The target is a putative restriction endonuclease domain-containing protein from Verrucomicrobiota.

Target sequence: MPVQTEHRFNVEEYYRMAETGILPPDARVELLDGKIIDMSPIGPFHGGITKRLIRLFSGLAEGRWMVSAQDPVRLGDYSEPQPDLMLLKPEPDDYTSRHPVAADVFLLIEIADTSLKLDRQQKLPAYARAGICEVWLLNLPAKAIEVYREPHFDSYGSKQLLRSGDKASPLAFPDAVIDVALLLKLAK

Starting minibinder sequence: SKRIEKLIEYAAVAAGAILIFAPEPDYEKYGFTKEEIEEIVEEILTDPEIKKQGREALRKWLESHGLTFYSDEYLDKNLDIGLKVFKKFLESQ

This is the structural model for those sequences.
Amino acid sequence: MPVQTEHRFNVEEYYRMAETGILPPDARVELLDGKIIDMSPIGPFHGGITKRLIRLFSGLAEGRWMVSAQDPVRLGDYSEPQPDLMLLKPEPDDYTSRHPVAADVFLLIEIADTSLKLDRQQKLPAYARAGICEVWLLNLPAKAIEVYREPHFDSYGSKQLLRSGDKASPLAFPDAVIDVALLLKLAK
Amino acid sequence: SKRIEKLIEYAAVAAGAILIFAPEPDYEKYGFTKEEIEEIVEEILTDPEIKKQGREALRKWLESHGLTFYSDEYLDKNLDIGLKVFKKFLESQ
């Protein structure tokens, strides 16, 4: 049989699928380690935290970073995920000529409710291999932020757990302080 | 026949592969002639029962790559597009 199983799609193949239409235009997918994976629908709590992050980090930026929300990052030939939020190096054209790459990212944030296993088992190793220097995994079930630093091969050498009562800031910007309780606050 | 079933499967999968990978056709490596491929491509494009067989071969192949959720109509549309590209390639040989 000429059928090939377990093929790893590269980014060029991924974009060709979109261009030809074999990947439906309304498919909510992303490319990770050569696999096209489904993205879960975004519920109101997840979306609300995204809006809080956008507001808080945009207010603190003072020109030091651009906020990117739910947009692609090119991690290499086989990965182009769409992180919930990134703090990016400023670019004069606002990345209208290319997607950001790992070297452009000061901080990558994933908001995890139902995707926690995927985030820990597949996304974190891909981010580490690509050299994303700092990842925050907002663990909604645990009401915590898992802070990952020091990428080394396919893992992070540092993990810190922050909860209500703690403050969080990117390593690159220690003055950009986020109150964990306020960020993860449920609707009253 | 079993040979015709293999031709249908090959051509349908090749149509999908063209839309994803743009590969060089390799039908000779599978023992098929250009004439057989040209004929089966035309049959899939024009005969609804042969198209149904091709659609299901394409669906199975896409599912083996983790691509699911295709309606029959959407797969038929993409099968037609890929086969037309394949047909143009064969004509250029």

All structures and outcomes here are computed predictions, plausible but untested by experiment.

What does L19M do? The binder's L19, in helix 1, rests against target T20 and I22 and forms a backbone hydrogen bond to T20.

Prediction: Computed binding stays about the same, and the starting design remains the running best. M19 keeps all these contacts, suggesting that a flexible hydrophobic side chain of similar size can stand in for leucine.

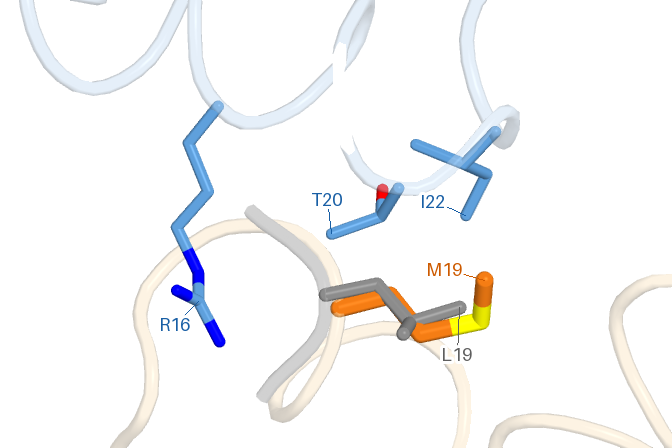
L19M, with the old side chain in gray, the new one in orange and target residues R16, T20 and I22 in blue. The close-ups each come from a single predicted structure, whose polar contacts are dashed; the text follows the consensus of the predictions, so the two can differ.

How does F21H fare? The binder's F21, also in helix 1, lays its ring against target H7, F9 and E13.

Prediction: This variant is predicted to bind worse, and the model cannot place it reliably on the target. Histidine is smaller and more polar than phenylalanine, so it probably covers this partly aromatic patch less well.

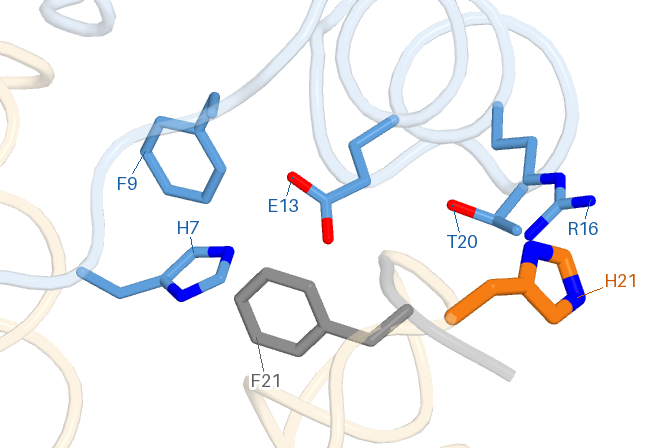
F21H beside target H7, F9, E13, R16 and T20.

What happens with N78Y? In binder helix 4, N78 touches target I22 and hydrogen-bonds to its backbone.

Prediction: Predicted affinity falls. No dependable bound structure emerges, so the new contacts are unknown, but a tyrosine ring may be too bulky for the space beside target I22.

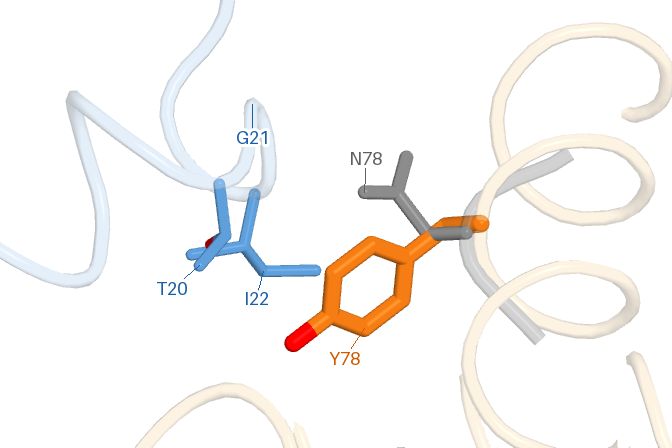
N78Y near target T20, G21 and I22.

What is the effect of Y70F? The binder's loop residue Y70 lies against target I22 and P24 and hydrogen-bonds to the backbone of I22.

Prediction: The predicted effect is negative, and the binder's placement becomes uncertain. Phenylalanine keeps the ring but lacks the hydroxyl, which points to the hydrogen bond as the likely loss.

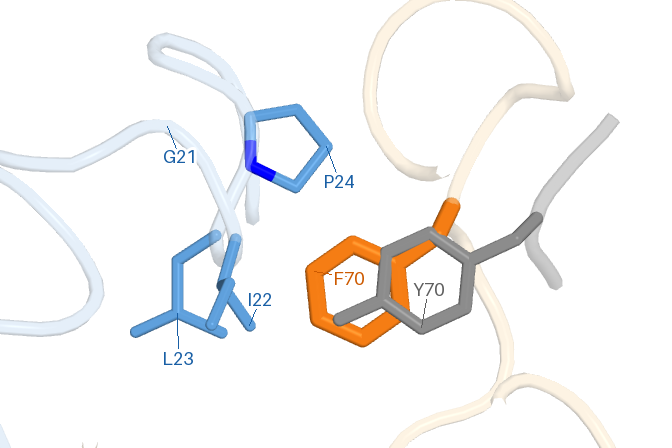
Y70F with target G21, I22, L23 and P24.

How does A22W compare with the running best? A22, in a binder loop, only grazes target R16.

Prediction: By the model, this variant is less likely to bind. It has no well-defined bound arrangement to explain why, though there may simply be too little room for tryptophan.

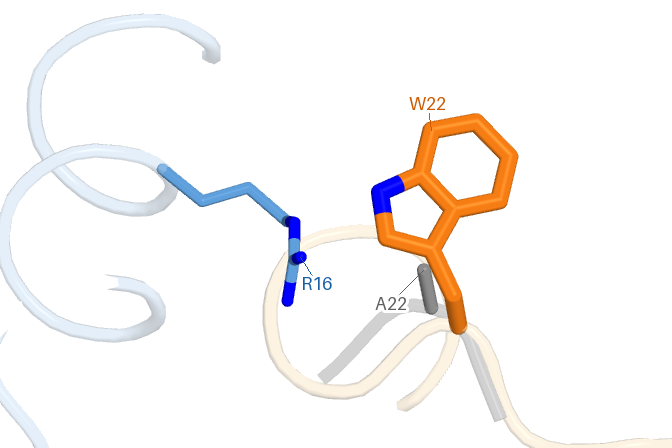
A22W next to target R16.

What does F21D do? This mutation puts a short, acidic side chain in place of the binder ring that meets target H7, F9 and E13.

Prediction: Computed binding goes down, with no trustworthy fit to the target. Aspartate would bring negative charge near target E13. Since histidine also fares worse here, the shared problem is probably the loss of a large nonpolar surface.

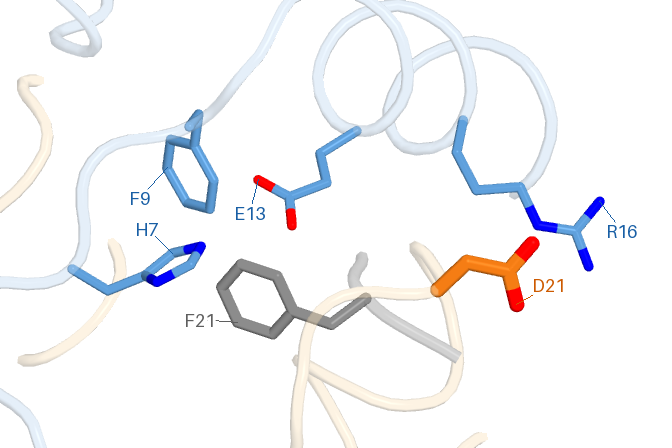
F21D among target H7, F9, E13 and R16.

What follows from Y74V? In binder helix 4, Y74 hydrogen-bonds to the backbone of target G21 and leans on target P24.

Prediction: The variant is predicted to bind worse, and its position on the target is unresolved. Valine is short and has no hydroxyl, so it presumably gives up both the hydrogen bond and the contact between ring and proline.

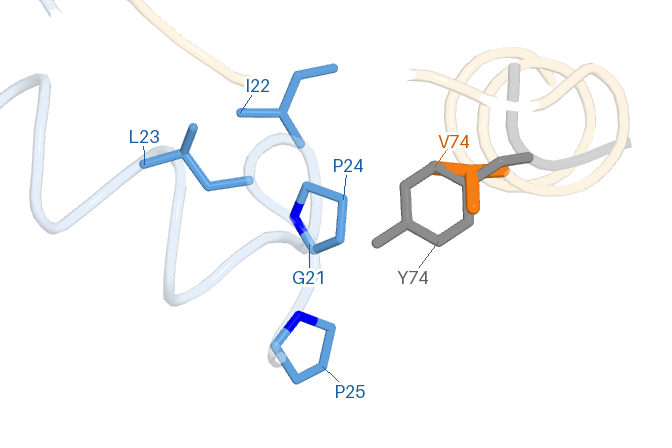
Y74V alongside target G21, I22, L23, P24 and P25.

How does N78I fare? The running best is still the starting design, whose N78 touches target I22 and hydrogen-bonds to its backbone.

Prediction: Predicted affinity rises sharply, and N78I is carried forward. I78 loses the hydrogen bond but stays against target I22, while elsewhere binder L67 loses contact with target M17. Pairing two hydrophobic side chains is probably worth more than the bond from asparagine, which must shed water to sit there.

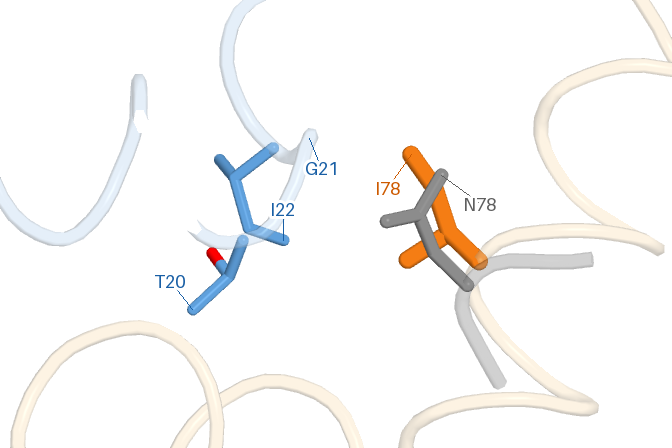
N78I beside target T20, G21 and I22.

What happens with I78F? In the running best, the binder's I78 sits against target I22.

Prediction: Computed binding drops steeply, and no reliable complex emerges, so I78 stays. Together with the tyrosine variant, this suggests that hydrophobicity alone is insufficient and that an aromatic ring is the wrong size or shape for this spot.

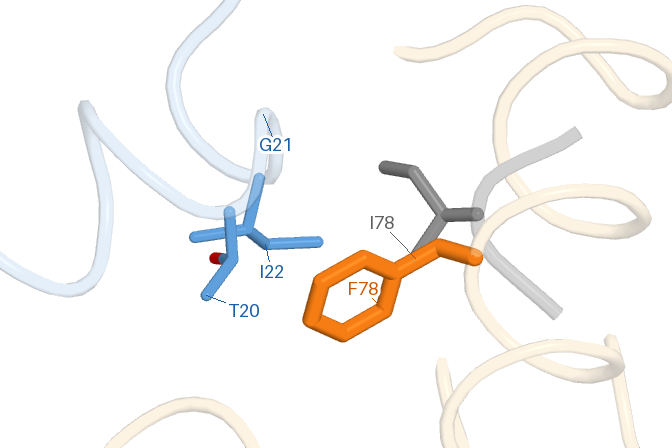
I78F with target T20, G21 and I22.

What is the effect of L19E? The binder's L19 now makes backbone hydrogen bonds to target R16 and T20, and nestles against T20 and I22.

Prediction: The predicted effect is strongly negative, leaving the bound arrangement in doubt. Glutamate has the same backbone groups to offer, so the likely cost is putting a charge against the nonpolar side chain of target I22.

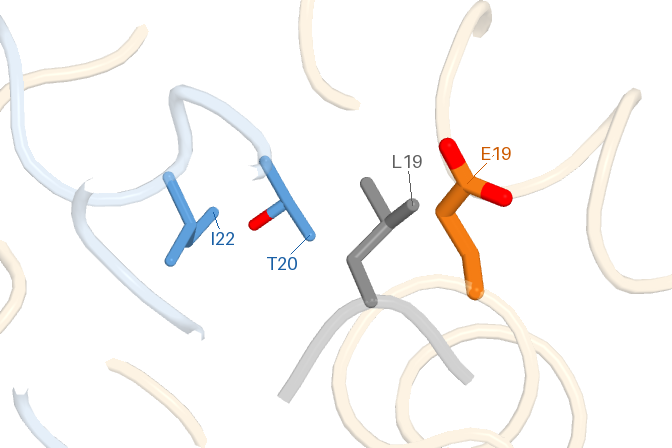
L19E near target T20 and I22.

How does F69D compare with the running best? F69, in a binder loop, contacts target L23, P24 and V29.

Prediction: Predicted affinity is essentially unchanged, and the mutation is not kept. D69 makes no lasting contact with the target, and binder Y70 loses touch with target P24. The ring at position 69 apparently adds little overall, despite its hydrophobic neighbors.

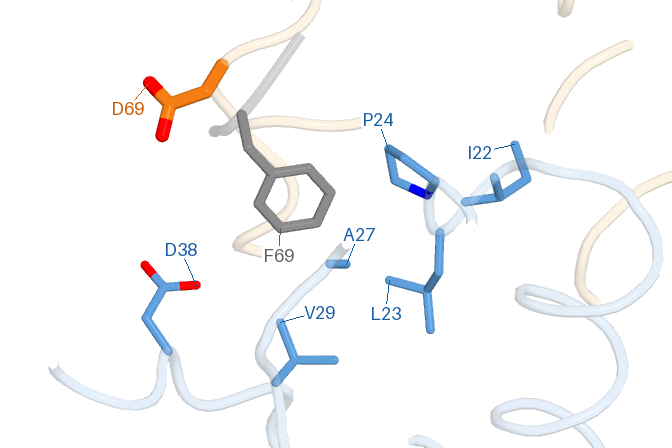
F69D with target I22, L23, P24, A27, V29 and D38.

What does L67A do? The binder's loop residue L67 reaches I36, on a strand of the target.

Prediction: This variant is far less likely to bind, by the model, which finds no convincing placement for it. Alanine's lone methyl group probably leaves a gap where leucine meets the target, and it may also support the binder's loop less well.

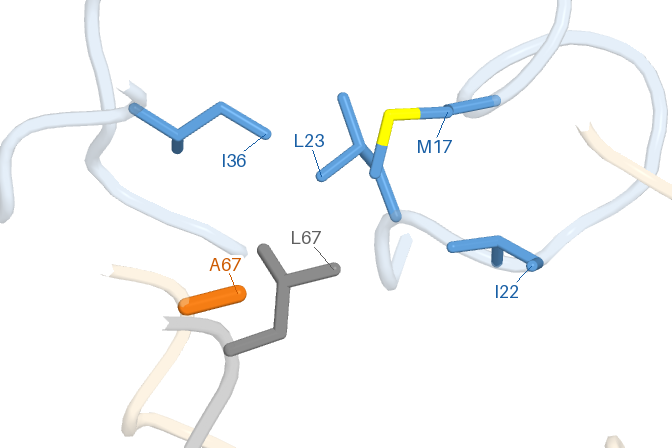
L67A among target M17, I22, L23 and I36.

What follows from L19V? This mutation shortens the binder leucine that touches target T20 and I22 and makes backbone hydrogen bonds to R16 and T20.

Prediction: The variant is predicted to bind far worse, and its contacts cannot be assigned with confidence. Valine branches right beside the backbone, so it may lack the reach of leucine and methionine, and it is generally less comfortable in a helix than either.

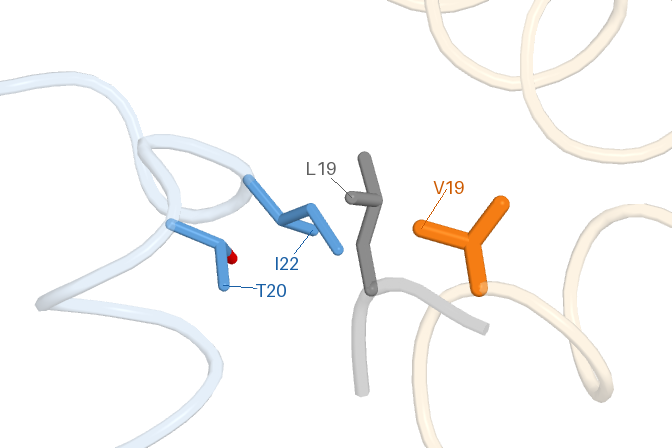
L19V next to target T20 and I22.

How does G16S fare? G16, in binder helix 1, makes only glancing contact with target I22.

Prediction: Computed binding goes down. S16 still just brushes target I22, but nearby backbone hydrogen bonds change. Binder I18 loses its bond to target R16, binder L19 loses those to R16 and T20, and binder I20 gains one to R16. Even a small side chain here seems to shift how the helix sits.

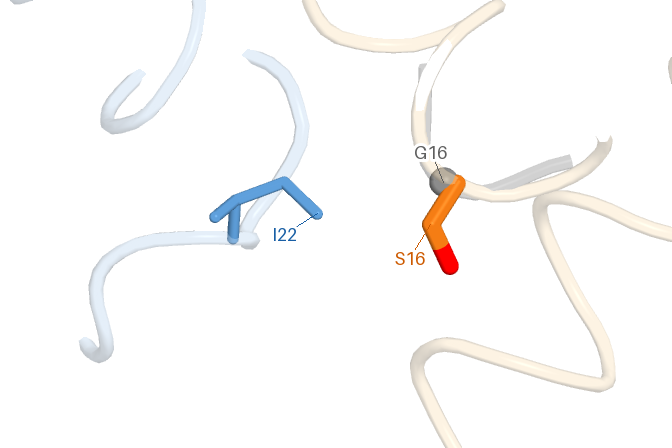
G16S beside target I22.

What happens with H65L? In binder helix 3, H65 rests on target H7 and F9.

Prediction: The predicted effect is positive, and H65L joins N78I in the running best. L65 keeps both contacts, and binder L67 now also reaches target F9. Leucine probably suits that nonpolar ring better than histidine does and costs less to bury.

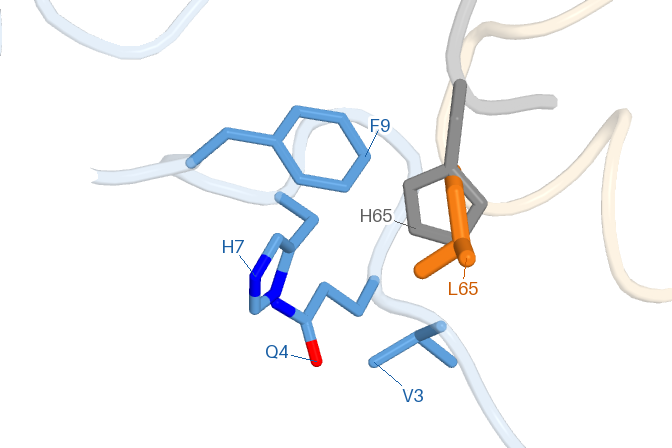
H65L with target V3, Q4, H7 and F9.

What is the effect of I20D? From helix 1, the binder's I20 fits against target F9, M17 and I22.

Prediction: Predicted affinity falls a long way, and the model settles on no clear binding mode. These target side chains are all hydrophobic, so aspartate would likely be stripped of water with nothing to balance its charge.

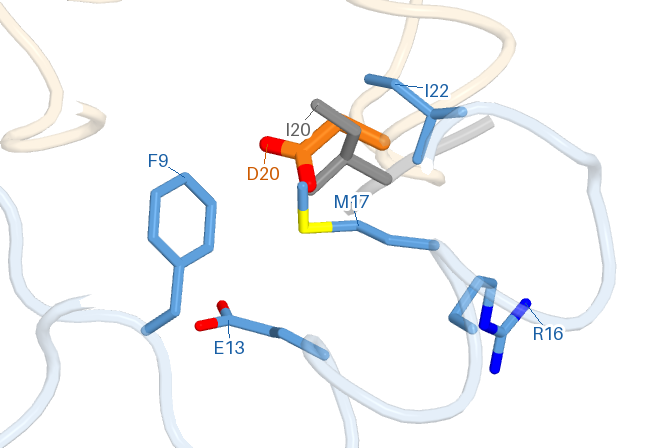
I20D among target F9, E13, R16, M17 and I22.

What does Y70F do in a binder carrying N78I+H65L? Here too, the binder's Y70 touches target I22 and P24 and hydrogen-bonds to the backbone of I22.

Prediction: The variant is predicted to bind worse. F70 stays against target I22 but loses the hydrogen bond and the contact with P24. A setback in both backgrounds strengthens the inference that the hydroxyl matters.

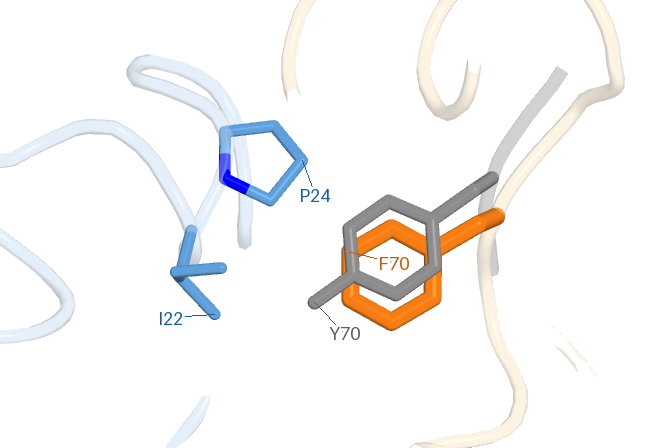
Y70F near target I22 and P24.

How does F69K compare with the running best? The binder's F69 currently lies against target L23 and P24.

Prediction: Computed binding goes up, and F69K is kept. K69 trades those contacts for a salt bridge with target D38, and binder A22 comes to rest on target R16. Meanwhile, binder F21, L67 and Y70 lose their packing against target F9, I36 and I22, respectively. Because aspartate at position 69 makes little difference, the gain probably comes from the charge pairing more than from removing the ring.

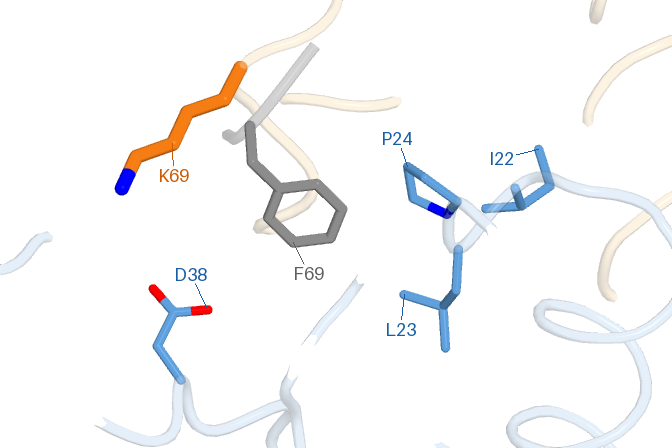
F69K with target I22, L23, P24 and D38.

The best design overall carries N78I+H65L+F69K. It is predicted to bind far better than the starting design, and its interface is modelled with confidence.

Final sequence: SKRIEKLIEYAAVAAGAILIFAPEPDYEKYGFTKEEIEEIVEEILTDPEIKKQGREALRKWLESLGLTKYSDEYLDKILDIGLKVFKKFLESQ

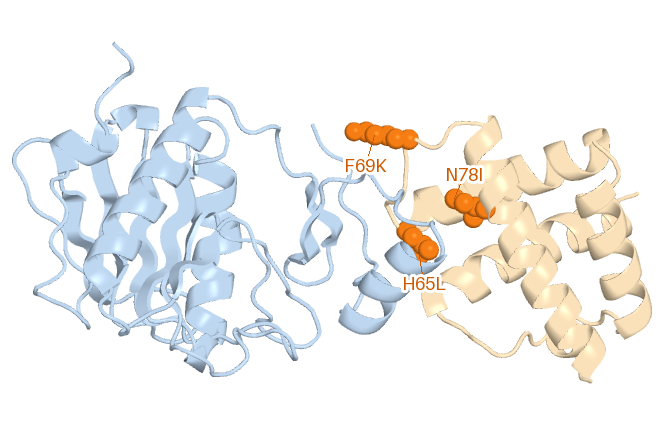
The whole final complex, with the target in pale blue, the binder in pale orange and the side chains changed by N78I+H65L+F69K as orange spheres.

The predictions favor a binder that covers target I22 and its neighbors with well-fitted aliphatic side chains. Binder I20 meets target F9, M17 and I22, binder L19 meets T20 and I22, and binder I78 also presses on I22. Position 19 accepts leucine or methionine, while position 78 does best with isoleucine among the residues tried. Around target H7 and F9, the model prefers phenylalanine at binder position 21 and leucines at 65 and 67.

Polar groups are favored where they have a specific partner. Binder Y70 and Y74 hydrogen-bond to the target's loop backbone at I22 and G21, respectively, and a lysine at binder position 69 pairs with target D38.

The predictions argue against acidic residues at binder positions 19, 20 and 21, histidine at 21, and aromatic rings at 78. They also disfavor trimming L19, L67 or Y74 to small side chains, or removing the hydroxyl of Y70. Binder positions 16 and 22 appear best left as glycine and alanine, since a light contact with the target need not mean there is room to grow.